The starting design was a 63-residue minibinder whose two helices lay against a largely helical face of a DUF2867 domain-containing protein from Actinomycetes.

Target sequence: MRFNDMNFSDGHYVQIPASWDAQEFTHRFLSATPPWVRVIMRVRNRVVQKMGFTVQPATKSTQLEVAVGSSAGPFTFTEVTDEHVIGGHKDKHIEFSSKFVVTAAEEGSTSARGGIETHAQPQSAVGKVYLTCIWPFHKILVPYMLRQVEIKP

Starting binder sequence: DDEDEDEDEDEVKKVLIKALYLGQLIAQEIVAEIASEGLNPKEAIEFLERANKYYTKLLAQLQ

The predicted pose of the binder on its target:
């Protein structure tokens, strides 16, 4: 098999308040989503579904909760600790996960490091087409969203 | 010897190229949908132009 060994993995990091644990960081990141980004997700899913992919509809969100078993769209949280939050999605075509991490602040510091580490793996040829299709959006979107919660010097 | 002949790789490239074009078409549909919902599309357009540069870069690599 000759996949081009496309690596659907990345990590992006910013400075955040030292008082935030991973649940707080995750909640603020997801709550900062502009309405037009939600349109992006809806249109993406609709177009891909018309191509014959099976895409689970996003859960209508009225209240975001960062807790194991809760969902934010297709992203379901599977692990929640003070230092990280993990969630993702797995089906016949793709598996992806994102890890929201907070590195503990040094003593006396007012800022900490928060980041998102994503790994996606195609599980079929259809999955590879889908991930190739959406990966440039992901590469630009995650840093953009991180800047919404970042502490600027 | 034979491992360096990648005739099936050309078919994979064609599929990947189509996937990247689909991503660019999705970007166009997003702008239209944002406008149809009465939202200001300005930030979304700037964002999608950055994404389009990535699509173009990847398409060039698959030449």
């Amino acid at each position: 098999m000759r996949f081009n060994d496309m690596n659907f993995s990345d990590g992006h990091y910013v400075q955040i308040p030292a008082s935030w644990d991973a649940q707080e960081f995750t909640h603020r990141f997801l709550s900062a989503t502009p309405p037009w980004v939600r349109v992006i997700m809806r249109v993406r899913n609709r177009v891909v579904q018309k191509m014959g992919f099976t895409v689970q509809p996003a859960t209508k969100s009225t209240q975001l909760e960062v807790a194991v078993g809760s969902s934010a769209g297709p992203f379901t949280f599977t692990e929640v600790t003070d230092e990280h939050v993990i969630g993702g999605h797995k089906d016949k075509h793709i598996e992806f996960s994102s890890k929201f991490v907070v590195t503990a602040a040094e003593e006396g510091s007012t800022s900490a490091r928060g980041g998102i580490e994503t790994h996606a793996q195609p599980q079929s040829a259809v999955g590879k087409v889908y991930l190739t299709c959406i990966w440039p959006f992901h590469k630009i979107l995650v840093p953009y969203m991180l800047r919404q919660v970042e502490i600027k010097p | 010897d034979d491992e360096d002949e990648d005739e099936d790789e050309d078919e994979v490239k064609k599929v990947l190229i189509k996937a990247l074009y689909l991503g660019q078409l999705i970007a166009q549909e997003i702008v239209a949908e944002i406008a149809s919902e009465g939202l200001n599309p300005k930030e979304a357009i700037e964002f999608l132009e950055r994404a389009n540069k990535y699509y173009t870069k990847l398409l060039a690599q698959l030449q």

The binder's first helix ran from the target's K128 and T132, past V47 and V43, to R42 and R46, where the binder's E33 and E37 formed salt bridges. Its second helix returned over the target's W36, I140, F137 and P136. Every complex described here was modeled, and every binding outcome is a prediction drawn from those models rather than a measurement. Each candidate was made by mutating the best binder so far, called the parent, and was compared with it.

The first candidate carried E29→I, replacing a glutamate on the first helix that only grazed the target's V43. The calculation had no real preference between it and the parent, which stayed. I29 merely brushed the target's R46, while the binder's E33 lost its contacts with target V39 and R42. The added hydrophobic group apparently found little to cover.

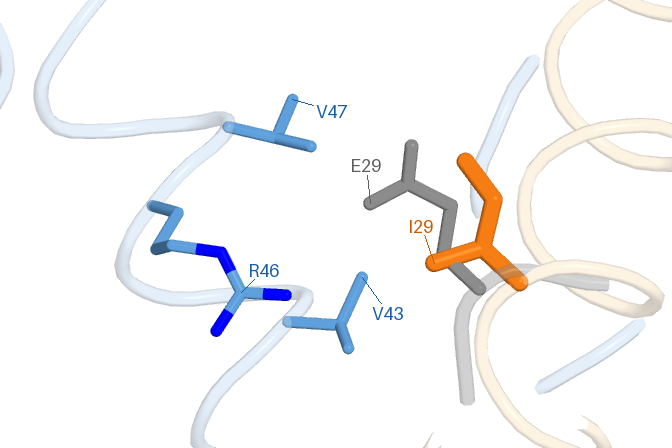
E29→I is shown near target V43, R46 and V47, with the old side chain gray, the new one orange and target residues blue. Throughout, dashed lines are the polar contacts of just the one model drawn; some don't hold up in repeat predictions, and the text doesn't count them.

E37→D shortened an acid that formed a salt bridge with the target's R42. The result was essentially a tie, and E37 was retained. Aspartate made the same bridge, suggesting that the long, flexible arginine could meet either acid.

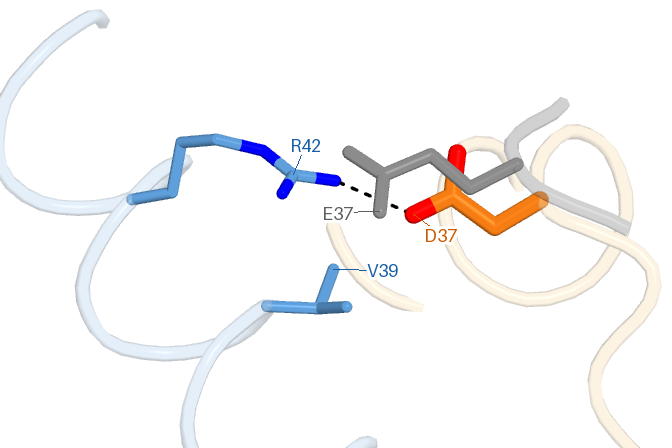
E37→D is shown with target V39 and R42.

The next candidate combined L22→Y, E33→D and E43→D. L22 had rested on the target's M51 and C133, E33 had touched its V39 and V43 while pairing with R42 and R46, and E43 had hydrogen-bonded to its W36. The calculation disfavored the set. No reliable pose emerged, so there were no new contacts to examine and no way to single out a mutation.

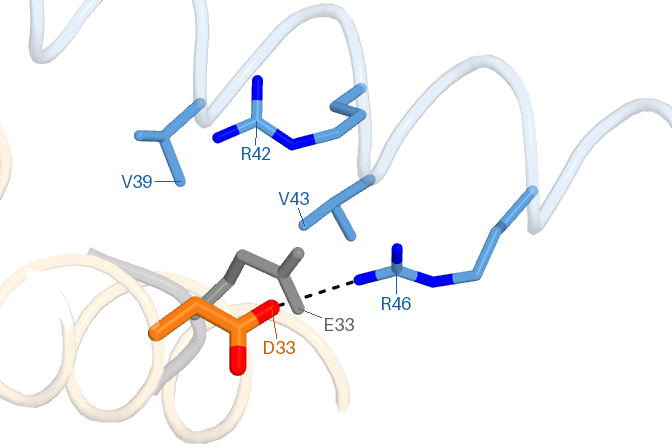
E33→D is shown with target V39, R42, V43 and R46.

L20→F put an aromatic ring in place of a first-helix leucine that lay against the target's T132. This was strongly favored by the calculation and became the parent. Curiously, F20 made no consistent contact with the target. Instead, the binder's E11 gained a salt bridge to target K128, and its V12 and V15 met target R2 and F3, while its L16 and A19 gave up some packing. The ring may have acted indirectly, by changing how the helix sat.

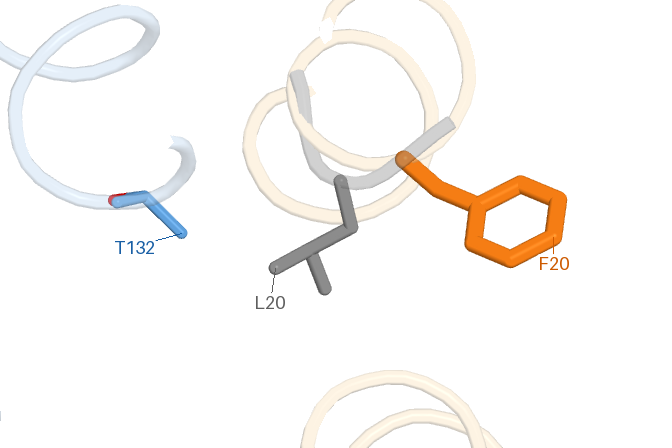
L20→F is shown beside target T132.

K18→R and L22→Y came together, altering a lysine that leaned on the target's V129 and the leucine on its M51 and C133. The calculation strongly disfavored the pair, and it was dropped. R18 still touched V129, whereas Y22 kept M51 but lost C133. Tyrosine may have been too bulky for the leucine's place, although it was never tested alone.

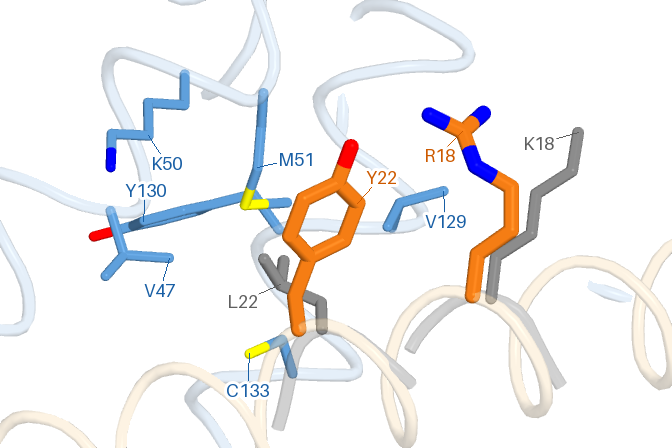
L22→Y and K18→R are shown with target V47, M51, V129 and C133.

Y55→L removed a second-helix tyrosine that hydrogen-bonded to the backbone of target C133 and lay against C133, P136 and F137. It was heavily disfavored. Leucine still reached C133 and P136, but the hydrogen bond and the F137 contact disappeared, as did the recently gained contacts of the binder's E11, V12 and V15. Tyrosine probably suited this site because it supplied both a broad ring and a hydroxyl for the backbone.

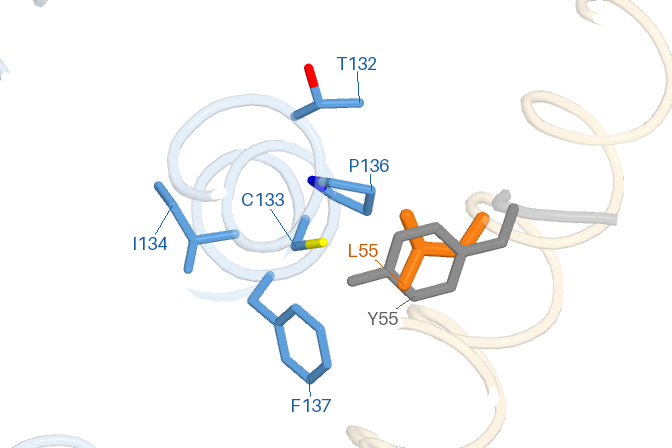
Y55→L is shown with target C133, P136 and F137.

Another candidate paired I26→M with L58→K. I26 had sat against the target's V47 and F137, while L58 had no lasting target contact. The calculation favored the pair, and both mutations entered the parent. M26 kept the isoleucine's partners and added target V43 and R44, and the binder's L22 now reached target V47. K58 stayed off the interface. A flexible, unbranched methionine plausibly filled this hydrophobic patch better, but the two effects were not separated.

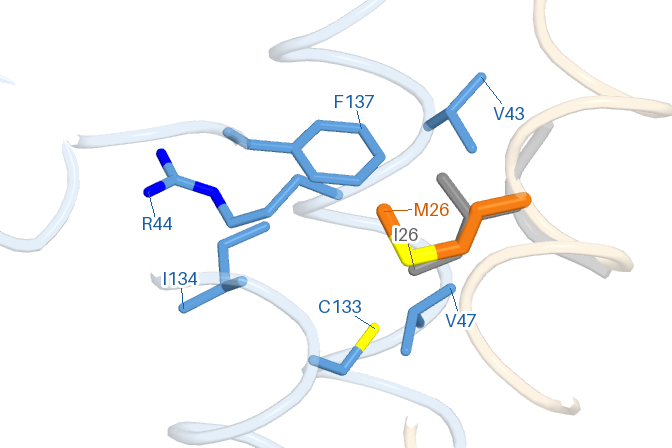
I26→M is shown with target V43, R44, V47 and F137.

V15→N, R50→S and A51→I were then made at once. V15 had nestled among the target's F3, K128, V129 and T132, R50 had lain on its I140, and A51 on its F137. This combination was strongly disfavored. N15 retained only V129, S50 scarcely reached I140, and I51 spread over P136, F137 and I140. The bridge from binder E11 to target K128 also broke. A polar amide in place of well-packed valine was a likely cost, though either other mutation could have contributed.

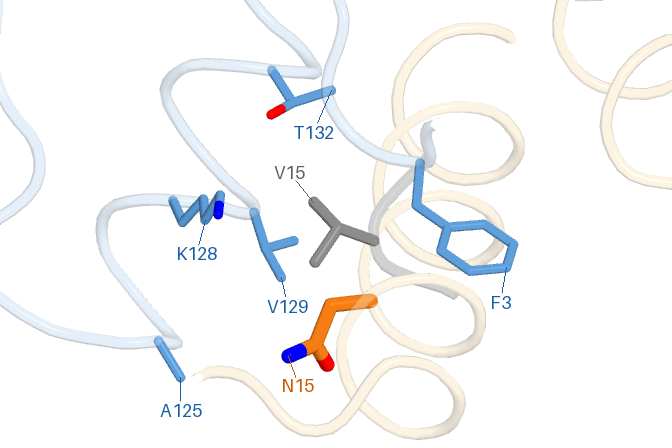
V15→N is shown with target F3, K128, V129 and T132.

E43→D and R50→Q changed a glutamate that by now hydrogen-bonded to the target's W36 and Y144, and the arginine resting on its I140. The calculation was indifferent, so the parent stood. D43 lost the hydrogen bonds but still touched W36, and Q50 still covered I140. Unless the two changes offset each other, neither those bonds nor the arginine's charge mattered much.

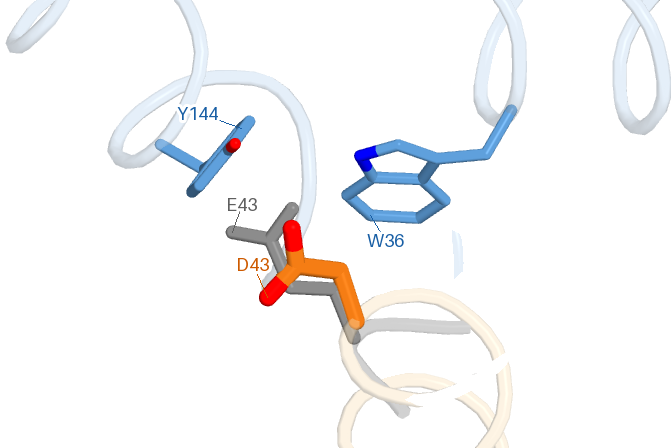
E43→D is shown with target W36 and Y144.

A19→G stripped away a methyl group that fitted against the target's T132 and C133. The calculation disfavored it. Glycine only skimmed that surface, and despite some new packing elsewhere, the bridge from binder E11 to target K128 was lost. Glycine probably left a gap, and its flexible backbone also tends to destabilize helices.

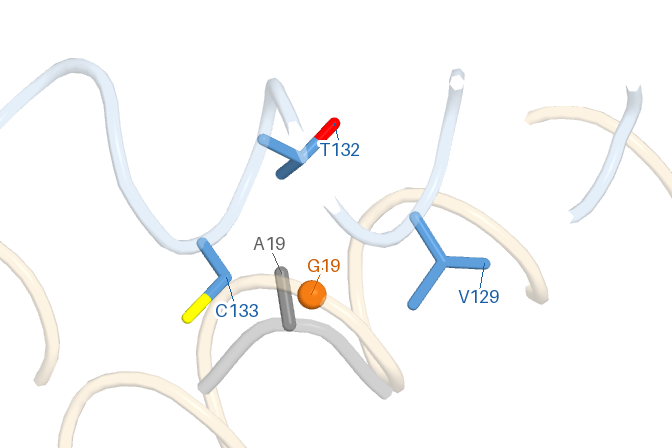
A19→G is shown with target V129, T132 and C133.

D4→E, E11→P and E43→K were introduced together. D4 had only brushed the target's R2, E11 had paired with its K128, and E43 had bonded to its W36 and Y144. The candidate was strongly disfavored and yielded no dependable pose. Proline removes the charge at position 11 and disrupts helices, while lysine reverses the charge at 43, so either might have been responsible.

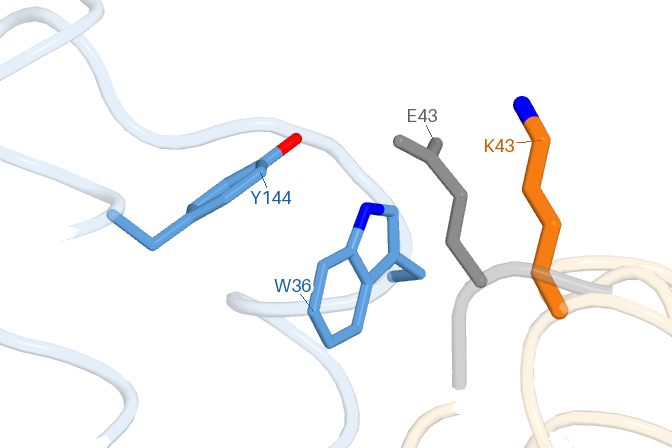
E43→K, laid onto the parent's pose, is shown with target W36 and Y144.

The following candidate carried E29→Y, Y54→M and L62→E. In this parent, E29 touched the target's V43 and formed a salt bridge with its R46, Y54 lay on its P136, and L62 grazed its M1. The calculation strongly disfavored the trio. Y29 traded the salt bridge for a hydrogen bond, M54 extended to target K139 and I140, and E62 made no stable contact. The pose shifted, and the binder's E11 and V12 lost contacts at the far end, which may have outweighed any local gain.

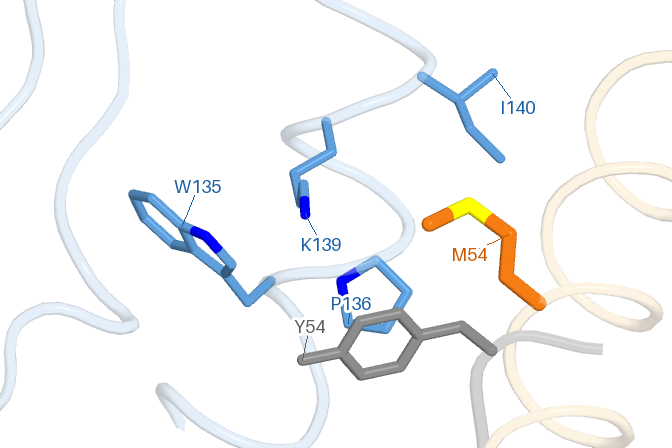
Y54→M is shown with target P136, K139 and I140.

F47→R and A51→V both altered the second helix. F47 had been seated among the target's W36, I40, F137, I140 and L141, with A51 nearby on F137. The pair was heavily disfavored, and no trustworthy pose was found. Burying a charged arginine in that hydrophobic cluster was the likelier problem, an inference from chemistry alone.

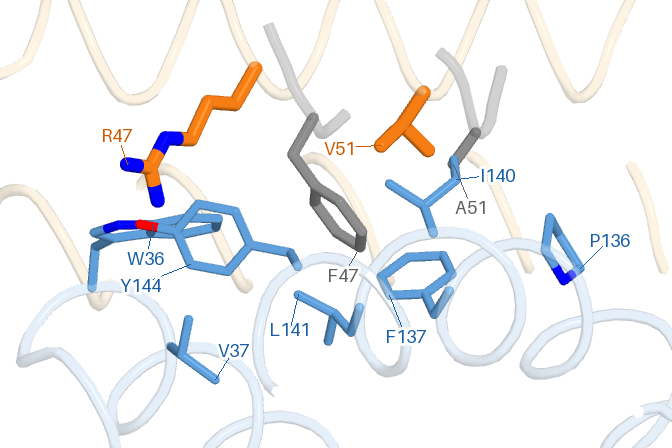
F47→R and A51→V, laid onto the parent's pose, are shown with target W36, F137, I140 and L141.

A51→H changed only the alanine facing the target's F137. The calculation strongly disfavored this as well. Histidine hydrogen-bonded to the backbone of target C133 and touched P136 and F137, but the binder's L48 lost its contact with F137. A bulky, polar ring probably fitted poorly here, and a new hydrogen bond was no guarantee of better predicted binding.

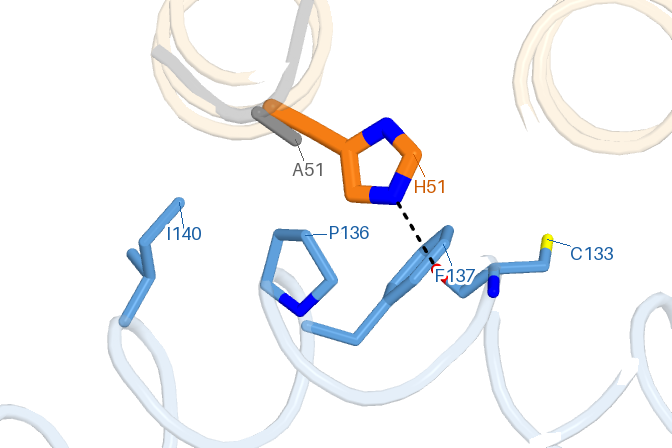
A51→H is shown with target C133, P136, F137 and I140.

L16→M, R50→Q and A51→V formed the next candidate. L16 had been only just in reach of the target's T132, R50 lay on its I140, and A51 on its F137. Favored by the calculation, all three passed into the parent. M16 settled against T132, Q50 kept I140, and V51 covered P136 as well as F137. Since Q50 had appeared in a neutral candidate, the added hydrophobic packing at 16 or 51 was the likelier source, though neither was isolated. The result also pointed to the arginine as the trouble in the earlier F47→R, A51→V pair.

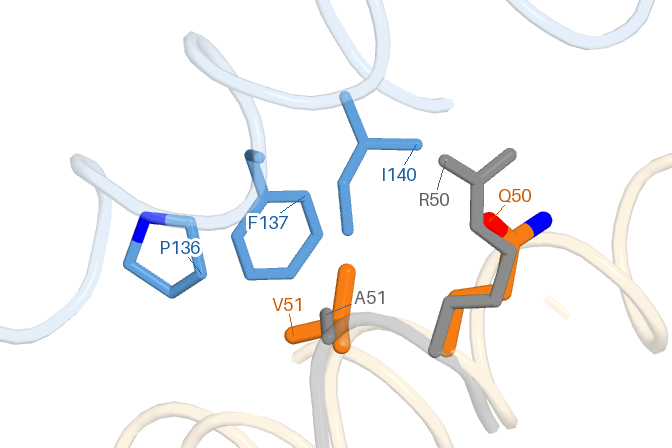
A51→V and R50→Q are shown with target P136, F137 and I140.

K18→F replaced the lysine whose side chain leaned on the target's V129. It was disfavored by the calculation. Phenylalanine touched the same valine and gained no other partner, so the contacts did not explain the decline.

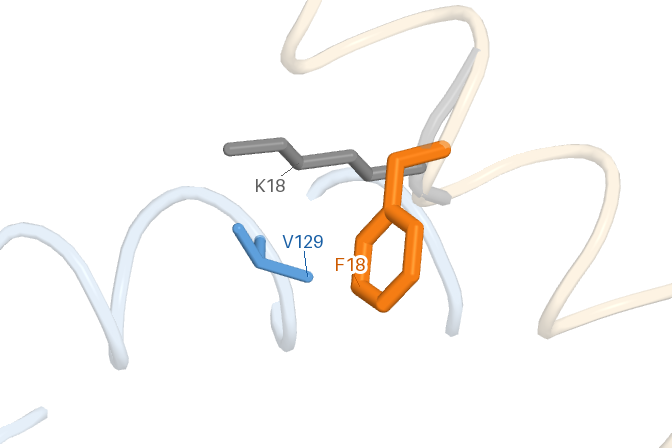
K18→F is shown beside target V129.

A19→G was tried on the updated parent, where the alanine still met the target's T132 and C133. Once again the calculation disfavored it. Glycine made only glancing contact, and the binder's D8 and E11 lost their salt bridges to target R2 and K128 as that end of the helix rearranged. The repeat supported the idea that this methyl group helped seat the helix.

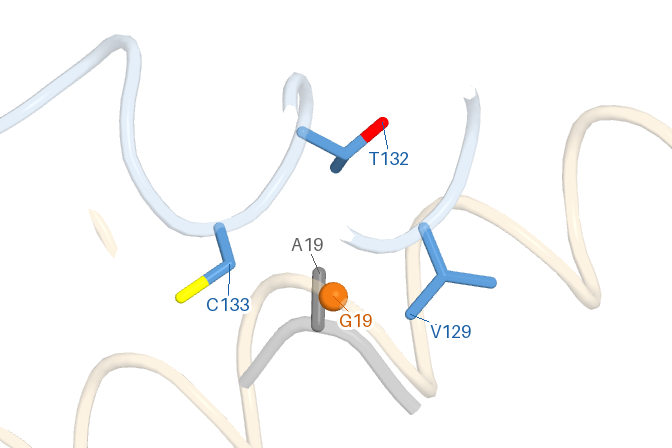
A19→G in the updated parent is shown with target V129, T132 and C133.

A44→V enlarged a second-helix alanine that touched the target's W36. It was neither favored nor disfavored, and the alanine remained. Valine touched the same tryptophan, as the binder's I34 now did too, suggesting that there was room for extra bulk but little reward for it.

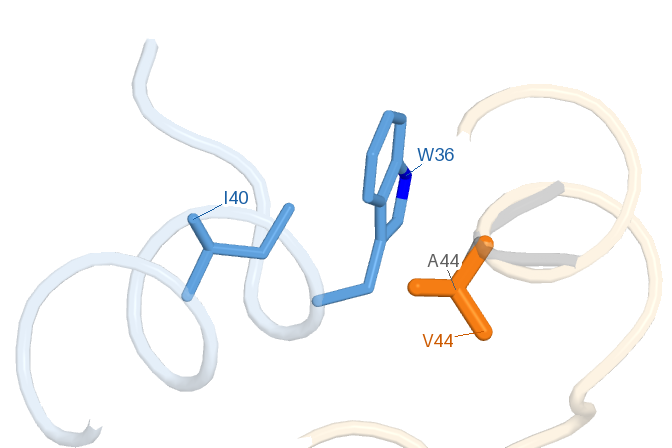
A44→V is shown with target W36 and I40.

The best design overall therefore carried L16→M, L20→F, I26→M, R50→Q, A51→V and L58→K. Its interface was modeled with confidence, and the calculation strongly favored it over the starting design.

Final binder sequence: DDEDEDEDEDEVKKVMIKAFYLGQLMAQEIVAEIASEGLNPKEAIEFLEQVNKYYTKKLAQLQ

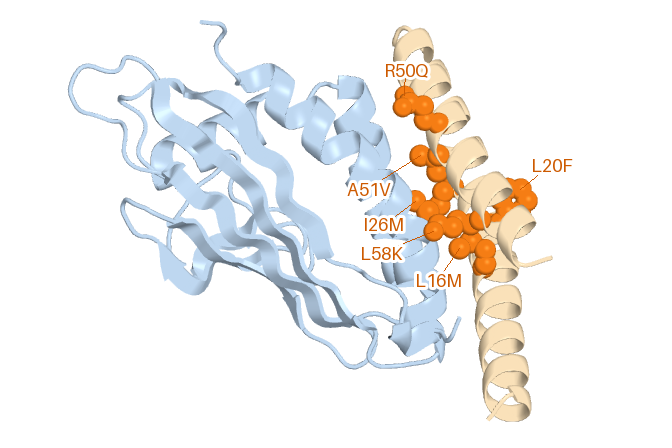
The final complex is shown with the target pale blue, the binder pale orange and the mutated side chains as orange spheres.

Taken together, the predictions favored a binder that covered the target's hydrophobic surface around F137 with closely fitting side chains. On the second helix, that meant phenylalanine at 47, a small nonpolar residue such as valine at 51, and tyrosine at 55 reaching the target's C133 backbone. On the first, the favored design had valine at 15, methionine at 16 and 26, alanine at 19 and leucine at 22, along with lysine at 18 and the apparently indirect help of phenylalanine at 20. Acids at binder positions 8, 11, 29, 33 and 37 met the target's flanking R2, K128, R46 and R42, and loss of the K128 bridge recurred among disfavored candidates. Positions 37, 44 and 50 tolerated modest changes.

The predictions argued against glycine at 19, phenylalanine at 18, histidine at 51 and leucine at 55. Less certainly, because they came only in combinations, they also argued against proline at 11, a polar residue at 15, tyrosine at 22 and a buried charge at 47.